The target is VacJ, from Gammaproteobacteria.

Target sequence: MKMLNRSAISVRLKQPFVDWVNGLDNAQEETVTLAEANQEATVYLVPELDGPEDLGALLEERYLDILENEWLSWEEDSRLWPDNPDRELFDRMIEIEPSFMAFDLDEQAPLMGLPMDEVLDLEAD

Starting binder: MKKKKTPDDMKIEILRKLLSLLEDAQKNGNVDPEKRAEFIAIAEIIIDALENGDTSLSDETKFYYIGEILEFLQAVKAARQ

Computed backbone of the complex, before any changes:
């Protein structure tokens, strides 16, 4: 296994997030429960964190990216996302659990990634 | 809908966006037509595999080709300007 030069944060959704999901379209849809929405947590790899102060600084810089990515996972149309998001909305919708150490157990394949911002930039003109 | 996207859903969404851009690139005239046609075919093969749960292509291969298509389209965009 390989120890990464990254920390991780796991995201759990709070009830206000799930309420937003359930309000998107009531026709022909069953509501989702908090438990169902949280069966799978998204993990964000972040620069190495040396404690809660580093986590606080990271969240202040990146909370909107996380929140919008979570919204995108449920609704592609950004016009249906909540308006004027701020840190308070993030804190109401998202619960964070940090993990300071991350290990890669797949030694046969390189860690790969797609530059999601570049994909979005191509679409936008 | 009230369904969270899976990793495969995200790959399909990305590939459909790239496929649309590949198809539109023909209008610019400065695009290698053989490379464009190859990438369209590859994108369609990967989308079909993902939609049908076909695991004959490795995750590494799928990521590699998505990256290659993106680089091609970035070069096409740069040549326009």

Every structure and every effect on binding described here is a computed prediction, not a measurement.

## Trial 1

Would the E13→V/K17→L variant bind better or worse than its parent, the best design so far?

Result: Far better, by prediction, and it becomes the new parent. Both swaps lie in binder helix 1. E13 holds a negative charge beside target E76, whereas valine is neutral and only grazes it. L17 gives up the lysine's salt bridge to target E123 but packs against E123 and V119. Less repulsion and more nonpolar contact may both help, though their shares cannot be separated.

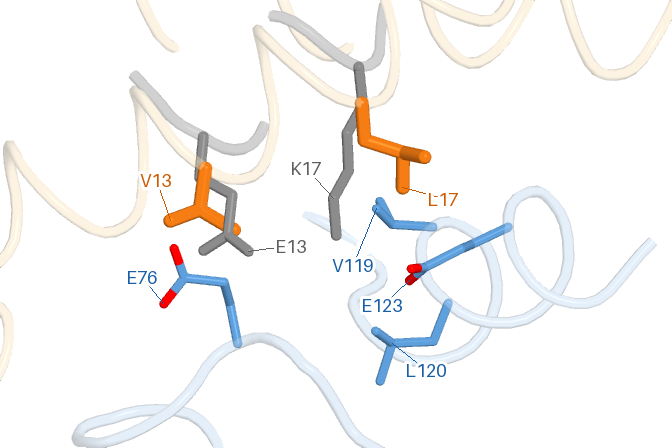
E13→V/K17→L near target E76, V119 and E123, with old side chains in gray, new ones in orange and target residues in blue. Dashes in these pictures mark polar contacts in a single prediction; the discussion ignores those that don't recur across predictions.

## Trial 2

Should L18→F go into the next round?

Result: Yes; it seems to boost predicted binding and is carried forward. In helix 1, the leucine hardly reaches target L122, while the larger phenylalanine rests on target V119. Binder L17 loses its contact with V119, and binder L73 gains one with target L122. The ring probably fills this hydrophobic patch more fully.

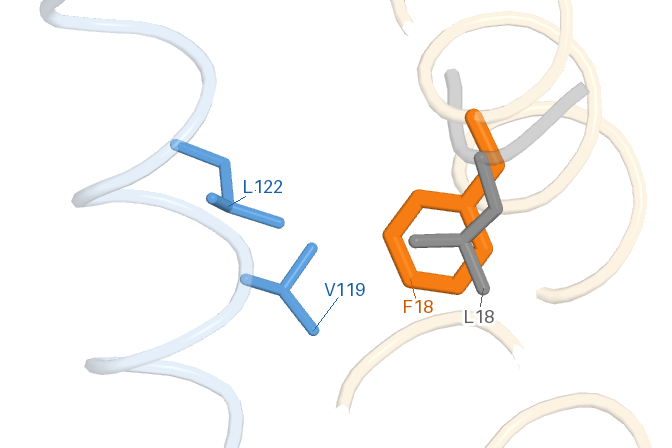
L18→F beside target V119 and L122.

## Trial 3

Is the binder improved by K3→W/L73→Y?

Result: It appears not; predicted binding worsens sharply. In the binder's N-terminal loop, K3 only brushes the target, whereas W3 lies against target V32 and W74. Neighboring binder K2 loses its packing on target V21 and W74. In helix 3, Y73 keeps the leucine's contact with target L122 and adds E118. The tryptophan may crowd the loop, but either swap could be responsible.

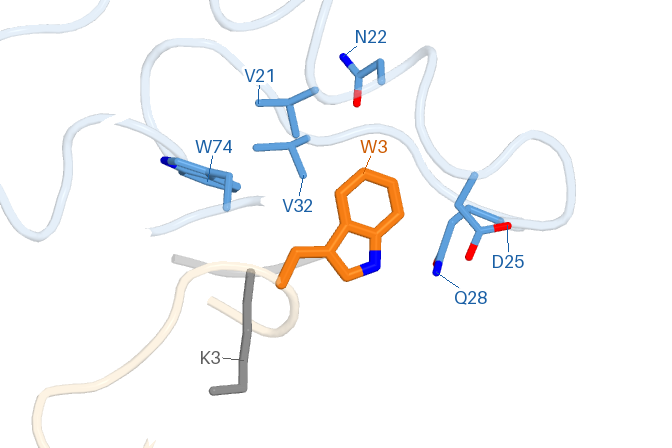
K3→W with target V21, V32 and W74.

## Trial 4

Would K3→R/K5→M bind better or worse than the parent?

Result: Neither; the prediction is about the same, so the parent stays. Binder loop position 3 remains at the fringe of the interface. M5 loses the lysine's salt bridge to target E76 and hydrogen bond to the L72 backbone, but keeps its packing and its backbone hydrogen bond with target S73. Those retained contacts may matter more than the charge.

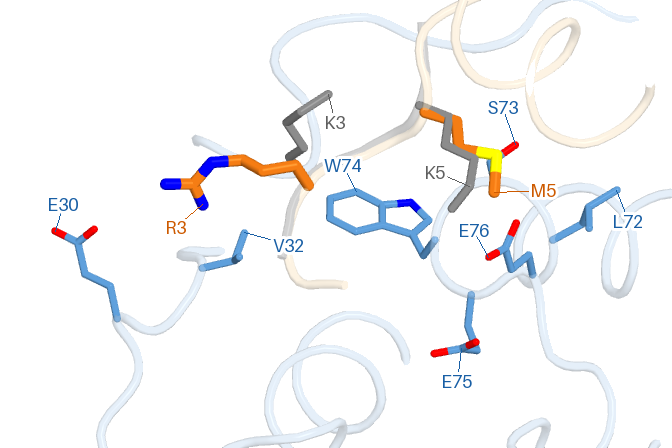
K3→R/K5→M near target L72, S73, W74 and E76.

## Trial 5

Should M10→G/V13→R be carried forward?

Result: No; the pair seems to undermine predicted binding. In helix 1, glycine removes the methionine's packing on target L72, and R13 replaces the valine's packing with salt bridges to target E76 and E123. Binder K2 and K4 also lose contacts. The new charge pairs may not make up for the lost packing, and glycine tends to destabilize helices.

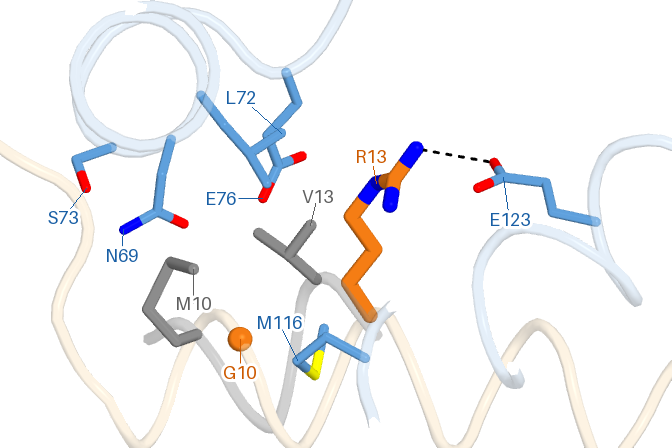
M10→G/V13→R with target L72, E76 and E123.

## Trial 6

Does M1→I improve the binder?

Result: It appears not; predicted binding is essentially unchanged, and the parent is kept. The binder's first residue shifts its packing from target V32 to E30. A chain end is usually mobile, so it can plausibly exchange one modest contact for another at little cost.

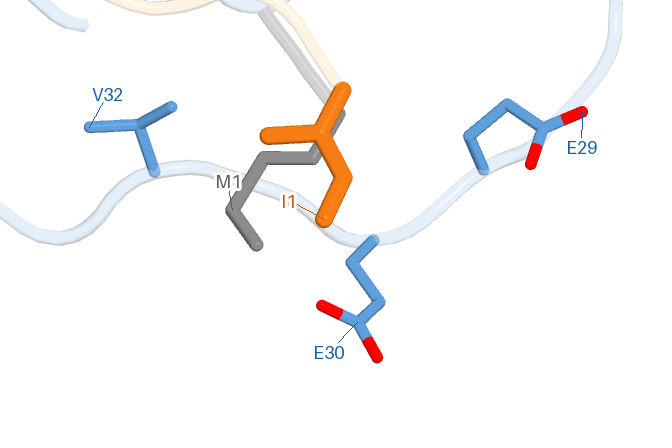
M1→I near target E29, E30 and V32.

## Trial 7

Would the L70→F variant bind more or less tightly than the parent?

Result: Neither; it is predicted to bind about as well, and L70 stays. From binder helix 3, leucine already touches target P115, E118, V119 and L122. Phenylalanine keeps these and adds L114. The site seems to have room for a ring, although leucine covers it adequately.

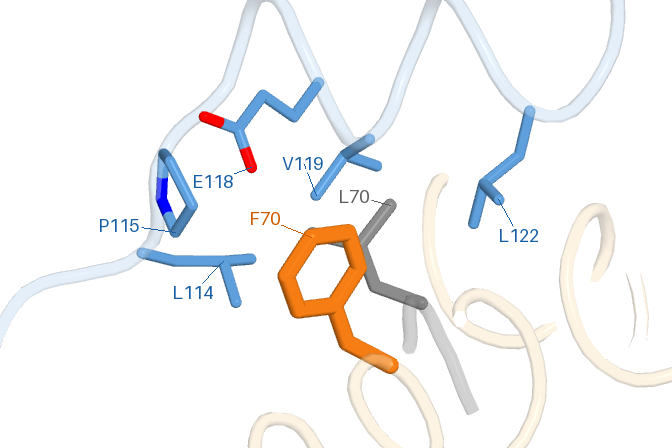
L70→F among target L114, P115, E118, V119 and L122.

## Trial 8

Does L17→I/L73→A belong in the next round?

Result: No; it seems to weaken modelled binding. In helix 1, I17 keeps the contact with target E123 and adds L122, while in helix 3 the short A73 nearly loses L122. Binder L21 and L70 also come away from that residue, though K77 reaches it. Rearranged packing around target L122 may be the cost, but neither swap can be singled out.

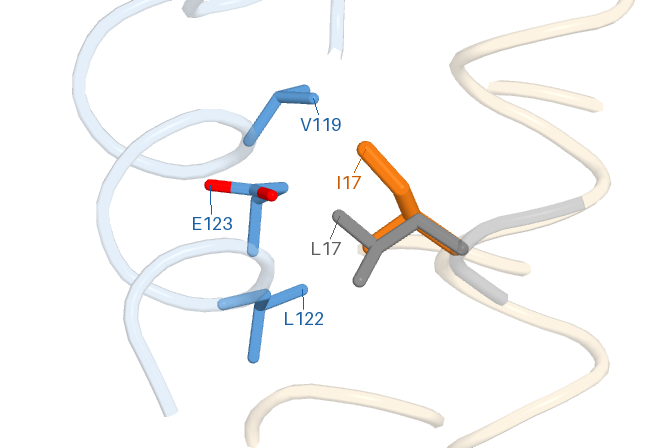
L17→I beside target V119, L122 and E123.

## Trial 9

Is the parent improved by M10→F/F18→L?

Result: It appears not; computed binding is much worse. In helix 1, F10 keeps the methionine's contact with target L72 and adds S73. L18 gives up the ring's packing on target V119, and binder L73 loses target L122. Undoing the favorable swap of trial 2 probably explains part of the drop, leaving the effect of F10 uncertain.

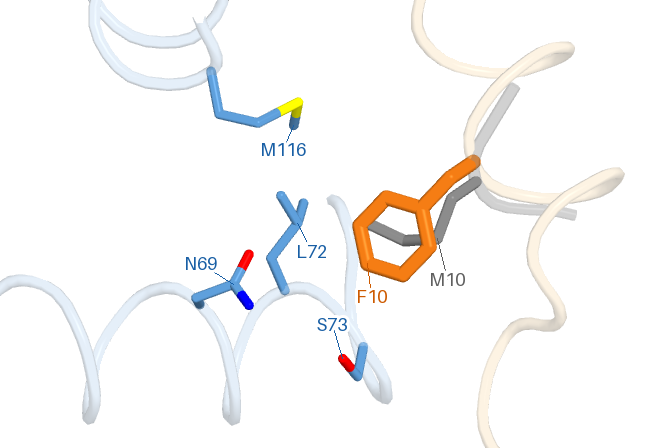
M10→F with target N69, L72, S73 and M116.

## Trial 10

Would K2→Y/K4→M bind the target better or worse than the parent?

Result: Far worse, according to the prediction. In the binder loop, K4 forms a salt bridge with target E40, hydrogen-bonds to T42 and lies against S73 and W74. Methionine merely grazes E40. Y2 touches target V32 and W74 but lacks the lysine's salt bridge to E75. Binder K5 also loses its bonds to target S73 and E76, suggesting that the loop as a whole loosens.

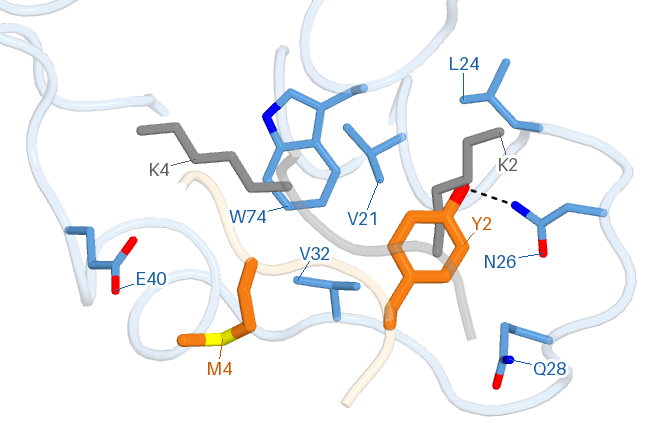
K2→Y/K4→M near target V21, V32, E40 and W74.

## Trial 11

Should K4→L/L21→E be adopted?

Result: No; the pair is predicted to undermine binding severely. L4 keeps none of the lysine's contacts, and binder K5 again loses its backbone bond to target S73. In helix 1, E21 still touches target L122, but places a charge against a hydrophobic side chain. Both nonpolar replacements of K4 accompany large losses, which suggests that it anchors the loop, although neither is tested alone.

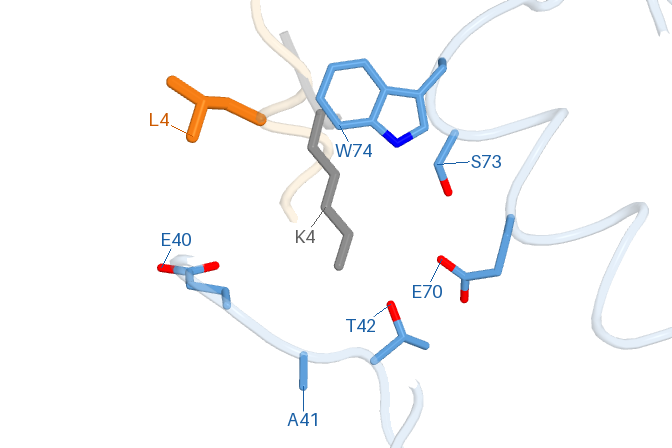
K4→L with target E40, T42, S73 and W74.

## Trial 12

Does F63→N/G67→V make a better binder?

Result: It appears not; predicted binding falls steeply. In helix 3, F63 spreads across target M112, G113 and L114, whereas the smaller, polar asparagine reaches only L114. Binder E60 also loses target M112. V67, like the glycine, scarcely meets target L114. Loss of the aromatic cover is the likelier cause, though the valine may contribute.

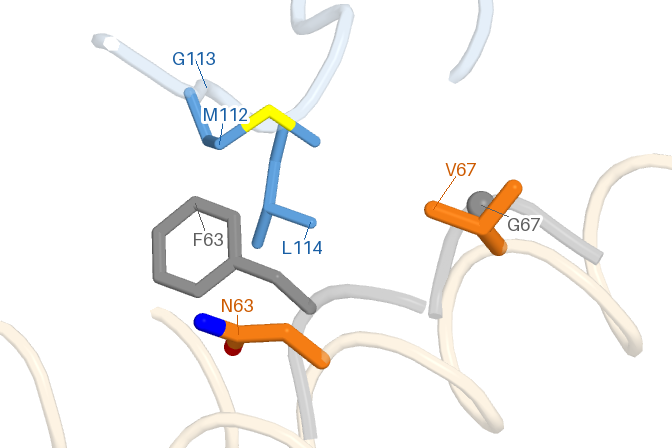
F63→N/G67→V beside target M112, G113 and L114.

## Trial 13

Would the M1→S/Q74→K variant bind better or worse than the parent?

Result: Better, by prediction, and it takes over as parent. At the tip of the loop, S1 trades packing on target V32 for hydrogen bonds from its backbone to target D25 and E75. In helix 3, K74 replaces the glutamine's hydrogen bond to target E118 with packing and a salt bridge, although binder E71 now sits near that same negative charge. Both swaps appear to suit these acidic surroundings, and either could supply the gain.

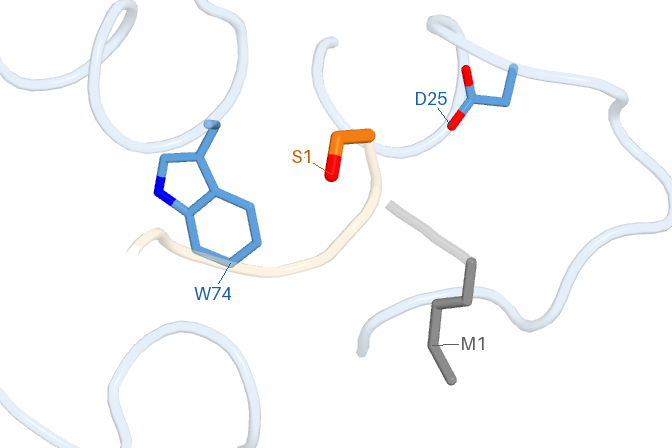
M1→S near target D25 and W74, with the old binder laid onto the new pose.

## Trial 14

Should K2→A/V13→S go forward?

Result: No; it seems to reduce predicted binding. Binder K2 packs against target V21, N22 and E29, while alanine makes only glancing contacts. In helix 1, S13 hydrogen-bonds to target E76 where valine packs against it. Binder K4 also loses its salt bridge to target E40, and K5 its bond to the target L72 backbone. The cost may lie in these indirect losses or in a polar residue at position 13.

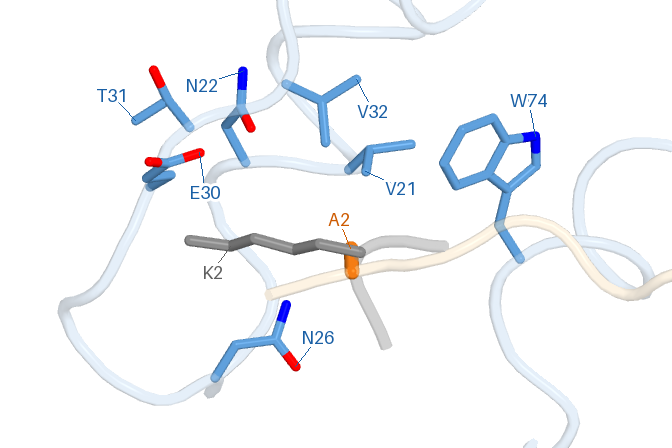
K2→A with target V21, N22, V32 and W74.

## Trial 15

Is the binder improved by I66→T/K77→I?

Result: It appears not; modelled binding worsens. Both swaps are in helix 3. T66 still touches target L114 but offers less nonpolar surface than isoleucine. I77 packs against target L122 and cannot make the lysine's hydrogen bond to the target D121 backbone. Either sacrifice might outweigh the added packing.

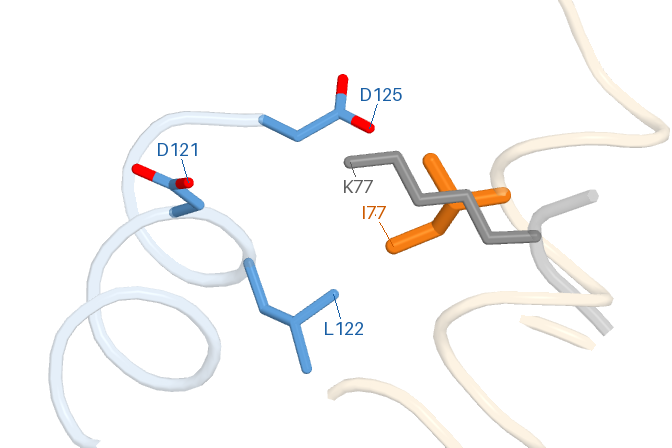
K77→I near target D121, L122 and D125.

## Trial 16

Would K2→R/E71→D bind more or less tightly than the parent?

Result: Neither; predicted binding is about the same, and the parent stands. In the loop, R2 keeps the lysine's packing and adds hydrogen bonds with target N22 and E29. In helix 3, the shorter D71 withdraws from the like charge of target E118. Both changes look helpful, so the contacts do not explain the flat outcome.

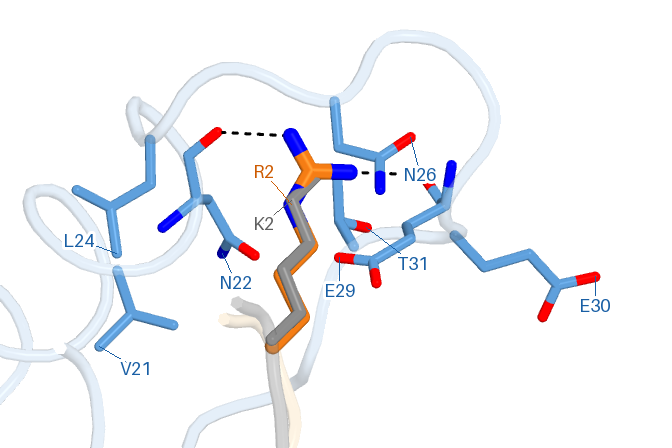
K2→R beside target V21, N22 and E29.

## Trial 17

Should K2→G/L73→A be included?

Result: Optional; predicted binding seems unaffected, and the parent is retained. G2 gives up the loop's packing on target V21, N22 and E29, and A73 in helix 3 only skims target L122. Meanwhile binder L17 gains target V119, and binder F18 and K77 engage target L122, perhaps compensating. Neither replaced side chain seems essential, which hints that the partner swaps matter in trials 8 and 14.

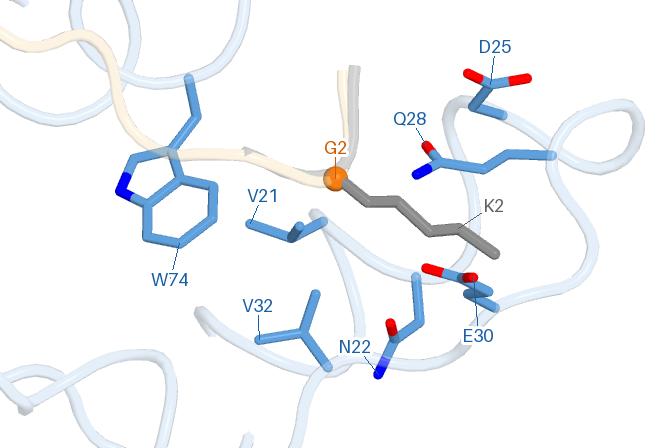
K2→G with target V21, N22, V32 and W74.

## The best design

The best design is the variant from trial 13. It carries M1→S/E13→V/K17→L/L18→F/Q74→K and is predicted to bind far better than the start, with a confidently modelled interface.

Final sequence: SKKKKTPDDMKIVILRLFLSLLEDAQKNGNVDPEKRAEFIAIAEIIIDALENGDTSLSDETKFYYIGEILEFLKAVKAARQ

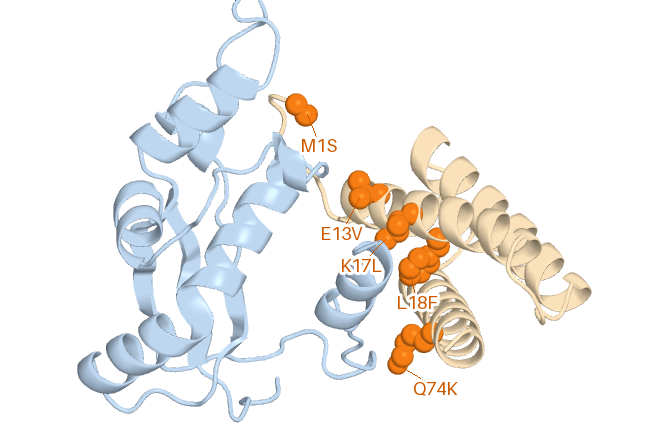
The whole final complex, with the target in pale blue, the binder in pale orange and side chains that differ from the start as orange spheres.

## What this target wants

The predictions favor hydrophobic cover over the target stretch from M112 to L122. Binder I14, F18 and L21 provide it from helix 1, and F63, I66 and L70 from helix 3. Phenylalanine at 18 is the only gain isolated by a single swap. A ring also appears valuable at 63, while leucine and phenylalanine serve equally at 70. Nonpolar V13 and L17 are favored as a pair, even beside target glutamates.

The favored polar contacts are specific. Binder K4 appears to hold the loop against target E40 and T42, while the backbone of binder position 5 pairs with target S73. Lysines at binder 74 and 77 suit target E118 and the D121 backbone. Binder positions 1 and 2 tolerate more variety.

The predictions argue against nonpolar replacements for binder K4, an acid facing target E76 or L122, and polar residues at binder 13, 63 or 66. Glycine at 10 and bulky rings at 3 and 73 also look unfavorable. All these cautions come from paired swaps, so they are less certain for any one position.